A minibinder against ribosomal protein L30e

The starting design was an 81-residue helical minibinder directed at 50S ribosomal protein L30e from a Thermoplasmatota archaeon. Nothing was measured experimentally: all structures and binding effects were computational predictions.

Target sequence: MVDVEKAFKNMVKNGTVIFGNRQTRLTIKDGKAKLVVFSKNCPFFDDVTDLAKKHDVSMYQAKVNSVELGSICGKMYAVSMFAVIDDGGVNINQLVNQR

Starting binder sequence: MSEEELLKKLVKFLKDYYDKEDSGNYTKKDKKKFKKKLSNLKKDIKSFFKENYGLDEYPGNFSEQFDDIDAQLRQIEKKLQ

Modelled complex:
Amino acid sequence: MVDVEKAFKNMVKNGTVIFGNRQTRLTIKDGKAKLVVFSKNCPFFDDVTDLAKKHDVSMYQAKVNSVELGSICGKMYAVSMFAVIDDGGVNINQLVNQR
Amino acid sequence: MSEEELLKKLVKFLKDYYDKEDSGNYTKKDKKKFKKKLSNLKKDIKSFFKENYGLDEYPGNFSEQFDDIDAQLRQIEKKLQ
Repeated sequence: MVDVEKAFKNMVKNGTVIFGNRQTRLTIKDGKAKLVVFSKNCPFFDDVTDLAKKHDVSMYQAKVNSVELGSICGKMYAVSMFAVIDDGGVNINQLVNQR
Repeated sequence: MSEEELLKKLVKFLKDYYDKEDSGNYTKKDKKKFKKKLSNLKKDIKSFFKENYGLDEYPGNFSEQFDDIDAQLRQIEKKLQ
């Protein structure tokens, strides 16, 4: 069982992630996104989900709101979504399948 | 007000709102209080862009941070109506 909060922290620290709606959409379209993570109340969820499905990109909607997600990622602001380019050794398949 | 100070106010509002929403203990008095706080924050945002960029209002497509927060505030405003 993957600790979700720890997984996110490791992706940010040891991997490569991109924050924000515009950058996430670009990362999906460019074929660079391994995973898209959403906050519980992401305002762009439907639109970005549709795009991610079209490009066969894995998705994970966290159980935390955007303020909590931002804090987990070490940000002083709210984060509604981020794209994972390099997972930093986190097992994305286990994370997504353990929901 | 600085960008950092404004962002802190916006994040505090989001935190306070989401904490209350998640508690399930959300009263009509709380709704009225959040409406007032949101109205004041919208004035702060407007003032920030006028003072620092000479714009009459938030322009949209400004930064990932502000655009995300703006979308969340709009979502919340609909819930408060």

The binder lay across a site built largely from loops. On its first helix, V11, K15 and Y18 covered target V67, Y77, N41 and N65, while D22 formed a salt bridge with target K40. Binder E64, in a loop, reached the target's G20–Q23 segment. On the binder's third helix, Q65 rested against target Y77, D67 paired with target R22, D68 and Q72 hydrogen-bonded to target S80, and A71, Q72 and Q75 surrounded target P43. Each mutant was made from the running best, initially this design, and compared with it.

1. E64Y replaced a loop glutamate that lay against target G20 and R22 and hydrogen-bonded to the backbone of N21, R22 and Q23. The mutation was predicted to compromise affinity severely. The tyrosine settled against target F19, G20 and Y77, hydrogen-bonding to the last, and binder Q72 lost its bond to target S80. In this setting, the ring probably could not compensate for a carboxylate suited to accepting backbone hydrogen bonds.

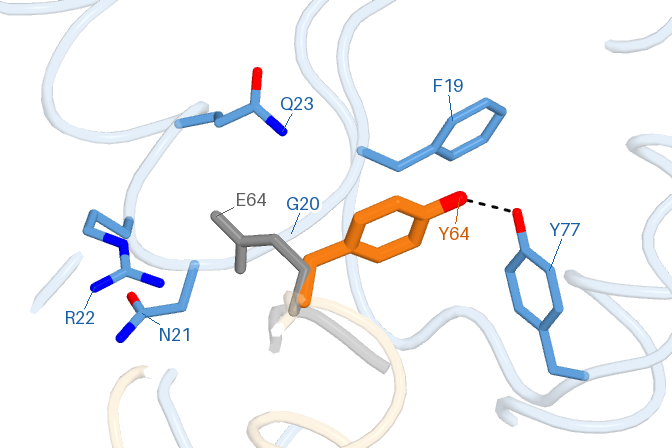
Binder E64Y near target F19, G20, R22 and Y77, with the old side chain in gray, the new one in orange and target residues in blue. Dashes in these pictures mark polar contacts in a single prediction; the text counts only contacts that most of the models share.

2. D68N altered a third-helix aspartate that hydrogen-bonded to both the side chain and backbone of target S80. This mutant was classified computationally as affinity-reducing. The asparagine kept the side-chain bond but exchanged the backbone bond for one to target A78. Elsewhere, binder V11 left target Y77 and binder D22 gained a bond to target N65. A neutral amide may have suited this polar site less well than a carboxylate.

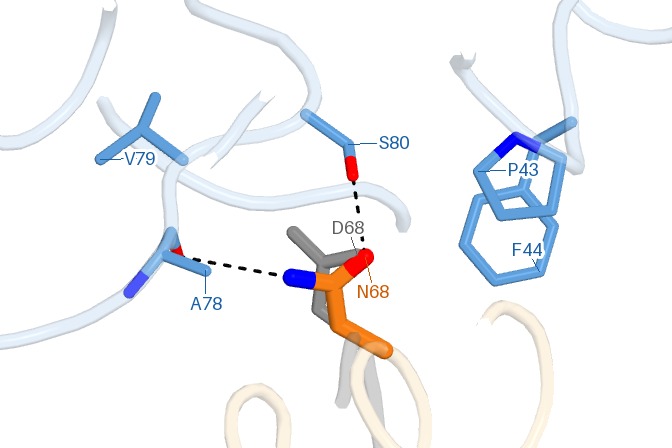
Binder D68N near target A78, V79 and S80.

3. F62Y/E64N/D68N changed a loop phenylalanine that grazed target R22, together with the acids bonded to the target's N21–Q23 backbone and S80. The modelled complex was likely much looser than with the running best. No reliable placement of the binder emerged. Removing both carboxylates was a plausible cause, although the individual contributions could not be separated.

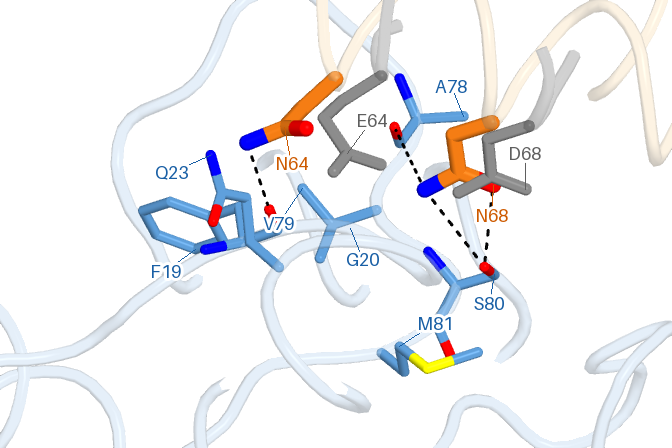
Binder E64N and D68N near target F19, G20, Q23 and S80.

4. K15H/Y18F/D68S altered the first-helix lysine lying on target V67, the tyrosine covering target N41 and N65, and the aspartate at target S80. Following these changes, the target was expected to be bound far worse than by the running best. The binding geometry became uncertain. Serine lacks aspartate's charge and reach, but the first-helix changes could also have contributed.

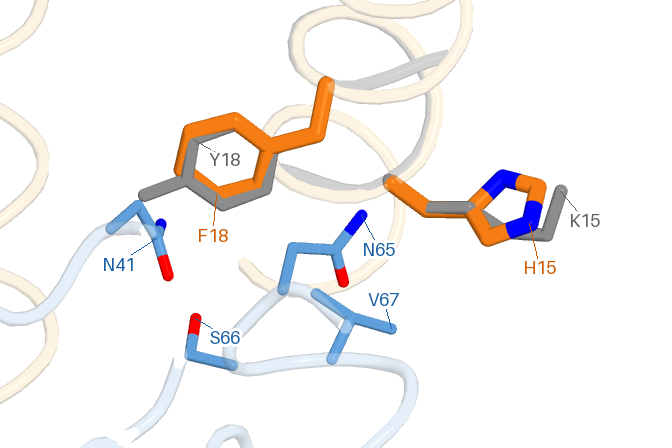
Binder Y18F and K15H near target N41, N65 and V67.

5. D22E/S63A/Q65R changed the salt-bridge partner of target K40, a loop serine that brushed target R22, and the glutamine against target Y77. The combination sharply compromised predicted affinity. Binder E22 kept the salt bridge and added a bond to target N65, R65 remained on target Y77, and A63 made no lasting contact. However, binder E64 lost its contact with target G20 and its backbone bonds to N21 and R22, suggesting that the loop had been disturbed.

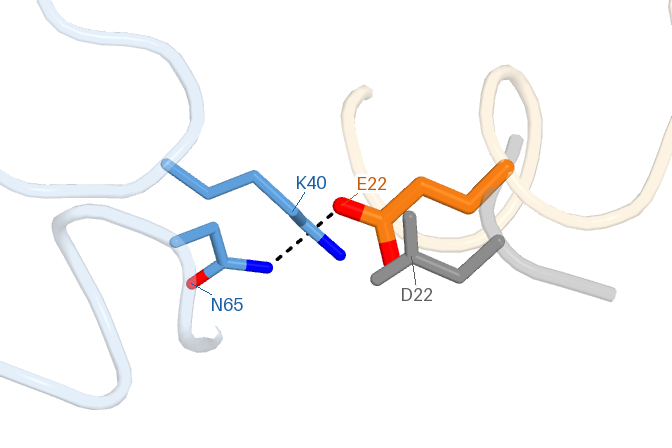
Binder D22E near target K40 and N65.

6. A71G removed a third-helix methyl group that nestled against target P43 and F44. The predicted classification was affinity-reducing. Glycine made only marginal contact with either residue. The methyl probably filled a small hydrophobic space, and glycine's flexibility may also have weakened the helix.

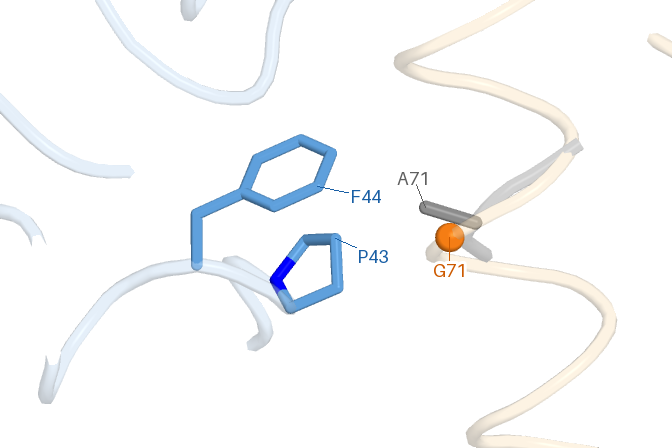
Binder A71G near target P43 and F44.

7. E64T/D67Y/Q75R replaced the glutamate at the target's N21–Q23 backbone, the aspartate paired with target R22, and the glutamine over target P43. The resulting complex was predicted to be far looser than with the running best. It could not be modelled with confidence. Losing both acids near the target arginine may have mattered, but no change was isolated.

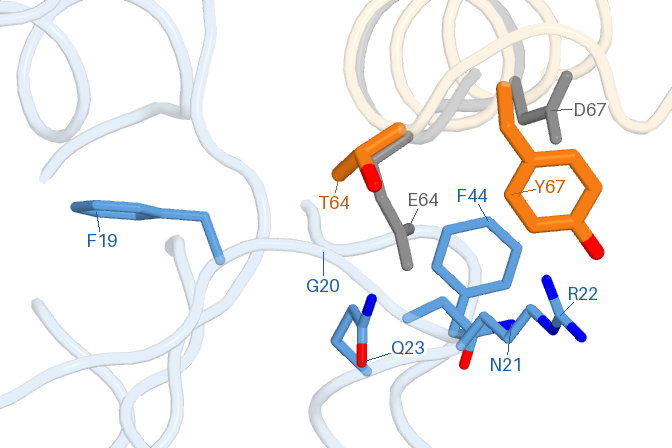
Binder E64T and D67Y near target G20, N21, R22 and Q23.

8. V11Y/N61P/Q75A changed the first-helix valine against target V67 and Y77, a loop asparagine skimming target R22, and the glutamine over target P43. The target was expected to be bound worse than by the running best. Binder Y11 additionally reached target M76, whereas P61 and A75 had no steady partners, and binder D68 and Q72 each lost contacts at target S80. Extra contact along the first helix apparently did not offset losses along the third.

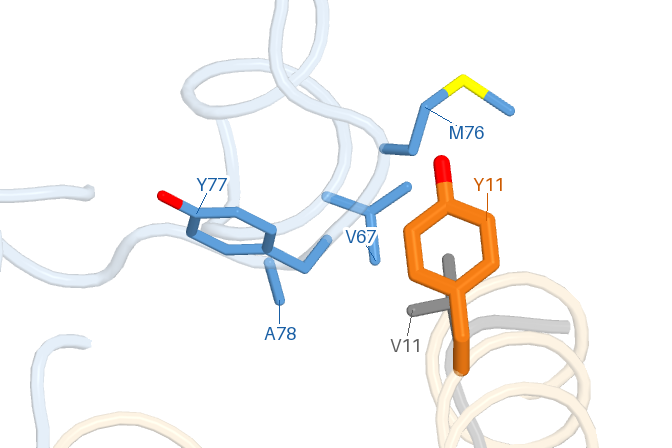
Binder V11Y near target V67, M76 and Y77.

9. L14S replaced a first-helix leucine that touched target V67 and A78 only lightly. The mutation greatly compromised computed affinity. No dependable binding arrangement was found. Such slight contacts hardly explained the result; the leucine may instead have supported the binder's hydrophobic core, a role that a small polar serine would fill poorly.

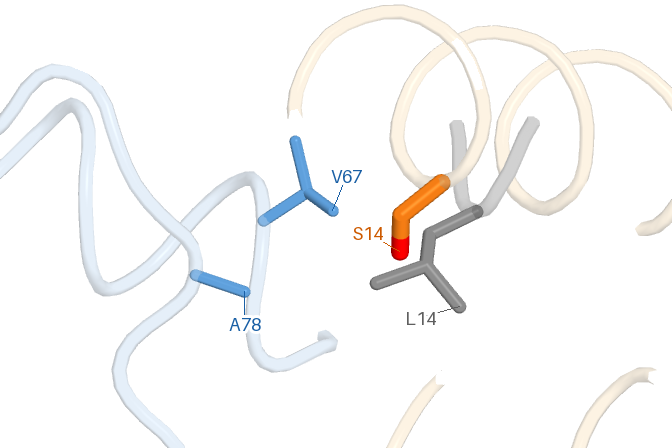
Binder L14S near target V67 and A78.

10. D68Y put an aromatic ring in place of the aspartate bonded to target S80. The predictions classed this mutant as strongly affinity-reducing. The binder again lacked a well-defined position. Tyrosine was probably too bulky here and, like the asparagine and serine tried earlier, it lacked the negative charge.

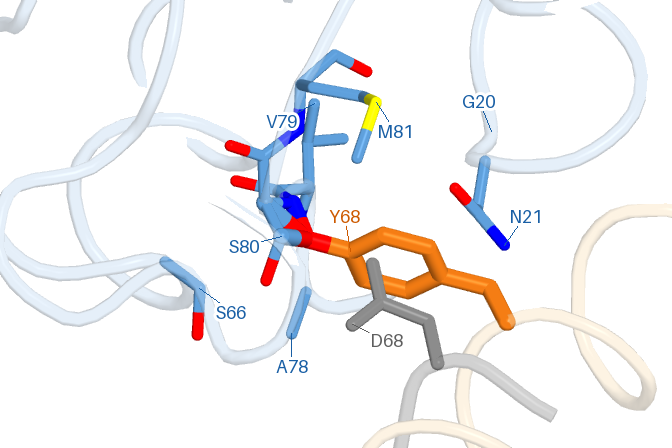
Binder D68Y near target N21, A78 and S80.

11. E64Y/D70Y/Q72E changed the glutamate at the target's G20–Q23 segment, a third-helix aspartate with no steady target contact, and the glutamine that touched target P43 and bonded to S66 and S80. The modelled complex was likely tighter, and this mutant became the running best. Binder Y64 lay against target R22 and Q23, while Y70 remained unengaged. Binder E72 kept target P43 and S66 and bonded to N41, and binder D68 moved from target S80 to the backbone of N21. Since E64Y alone had fared badly, the gain presumably depended on one or both accompanying changes, perhaps through this rearranged hydrogen bonding.

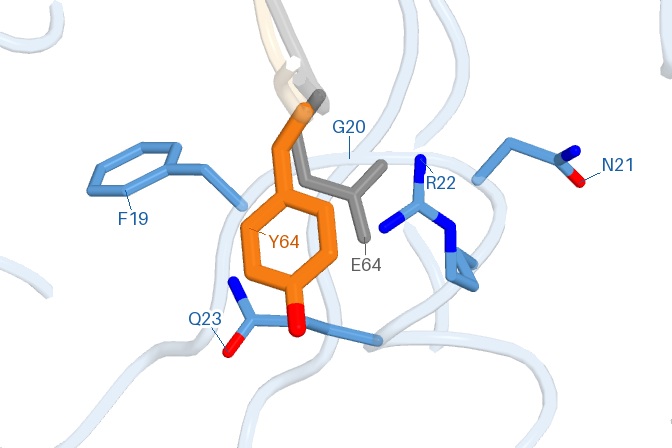
Binder E64Y near target G20, N21, R22 and Q23.

12. K28E reversed the charge of a second-helix residue that had no persistent target contact. The target was predicted to be bound about as well as by the running best, and the change was not kept. The glutamate also stayed clear of the target, probably too far away for its charge to matter.

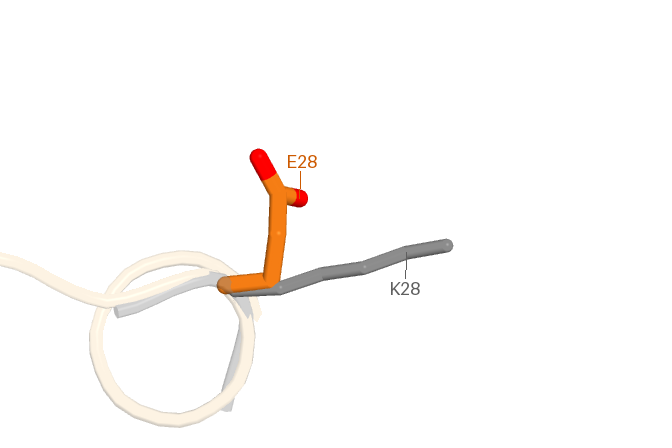
Binder K28E, with no target residue close enough to be drawn.

13. K15Q/K35G/N61P changed the lysine on target V67, a second-helix lysine outside the interface, and a loop asparagine that by then hydrogen-bonded to target R22. Together they compromised predicted affinity. Binder Q15 still lay on target V67, G35 made no steady contact, and P61 merely grazed target R22. Either the lost hydrogen bond or a helix destabilized by glycine could have been responsible.

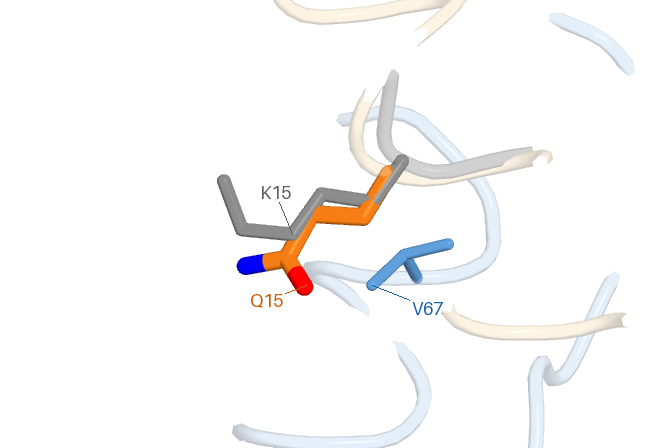
Binder K15Q near target V67.

14. V11I lengthened the valine that contacted target V67 and Y77. The mutant was computed to be affinity-neutral and was not carried forward. Isoleucine retained the contact with target Y77 but not with V67. A similar branched hydrophobic side chain apparently served about equally well.

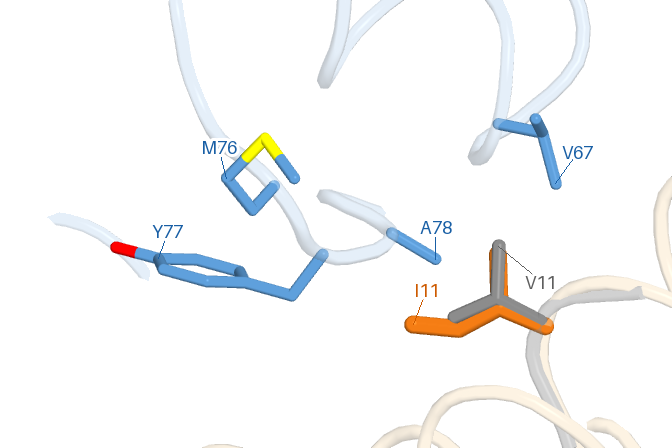
Binder V11I near target V67 and Y77.

15. L7M replaced a first-helix leucine that had no steady target contact. The predicted complex was tighter than with the running best, and the change was retained. Methionine just reached target Y77. Its flexible side chain may have extended the hydrophobic cover there, although so light a contact was an incomplete explanation.

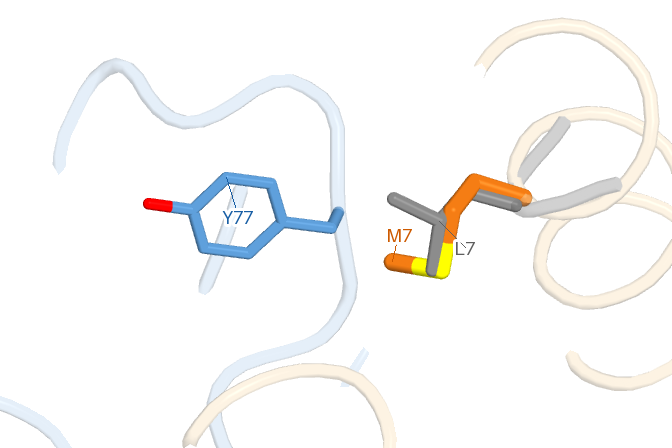
Binder L7M near target Y77.

16. Q65P replaced the glutamine that rested against target Y77 at the start of the third helix. The target was expected to be bound better, making this mutant the running best. Proline kept the contact, binder Y64 shifted from target R22 and Q23 to F19 and G20, and binder Y18 gained contact with target V67. Binder D67 lost its salt bridge with target R22. Proline is well tolerated at the start of a helix and stacks readily on aromatic rings, so it may have stiffened this junction while suiting the target tyrosine.

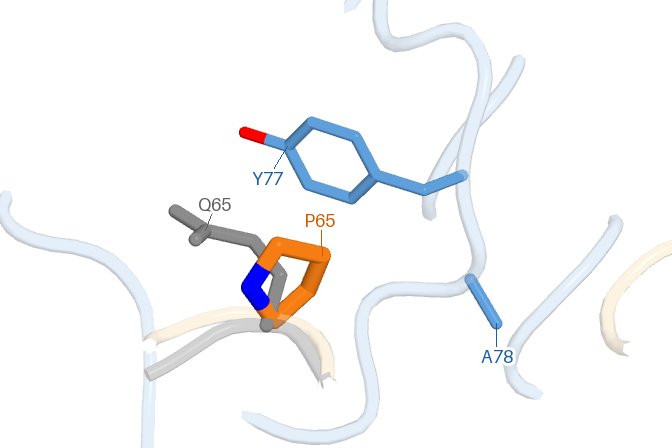
Binder Q65P near target Y77 and A78.

17. Y18L replaced the first-helix tyrosine that now covered target N65 and V67. The mutation was predicted to spare affinity and was not adopted. Leucine lay against target N41 and N65, suggesting that a sizeable nonpolar surface sufficed without the ring or hydroxyl.

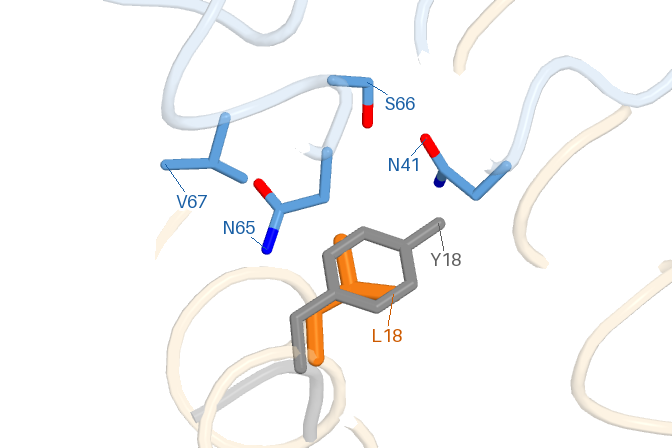
Binder Y18L near target N41, N65 and V67.

The best design overall carried L7M/E64Y/Q65P/D70Y/Q72E. Its interface was modelled confidently, and its predicted binding was far better than that of the starting design.

Final binder sequence: MSEEELMKKLVKFLKDYYDKEDSGNYTKKDKKKFKKKLSNLKKDIKSFFKENYGLDEYPGNFSYPFDDIYAELRQIEKKLQ

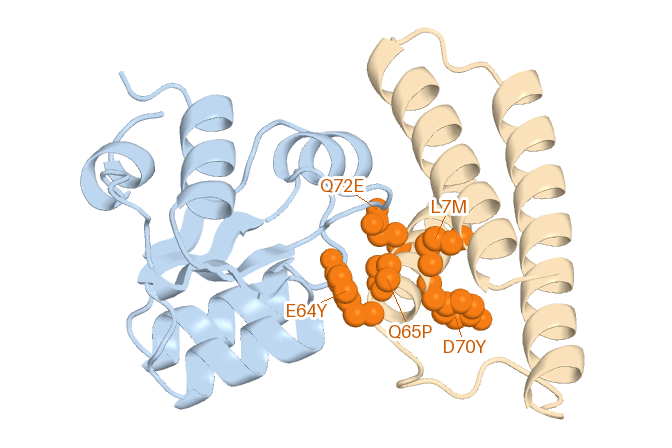
The whole final complex, with the target in pale blue, the binder in pale orange and side chains that differ from the start as orange spheres.

For this target, the predictions favored hydrophobic cover of target Y77 and its neighbors, supplied by binder valine or isoleucine at 11, Y64, P65 and, marginally, M7, with binder I69 against target A78. Tyrosine at 64 was acceptable only in the company of other changes. Around target P43 and F44, they favored a small alanine at binder position 71, flanked by E72, which bonded to target S66, and Q75. Aspartate was preferred at binder position 68, where it finally bonded to the backbone of target N21, although substitutions were tested only in its earlier setting. On the first helix, binder K15 and a tyrosine or leucine at 18 covered the surface around target N65 and V67, and D22 paired with target K40. The predictions argued against neutralizing or enlarging binder D68, trimming A71 to glycine, placing serine at 14, or removing the carboxylate at 64 in the original background.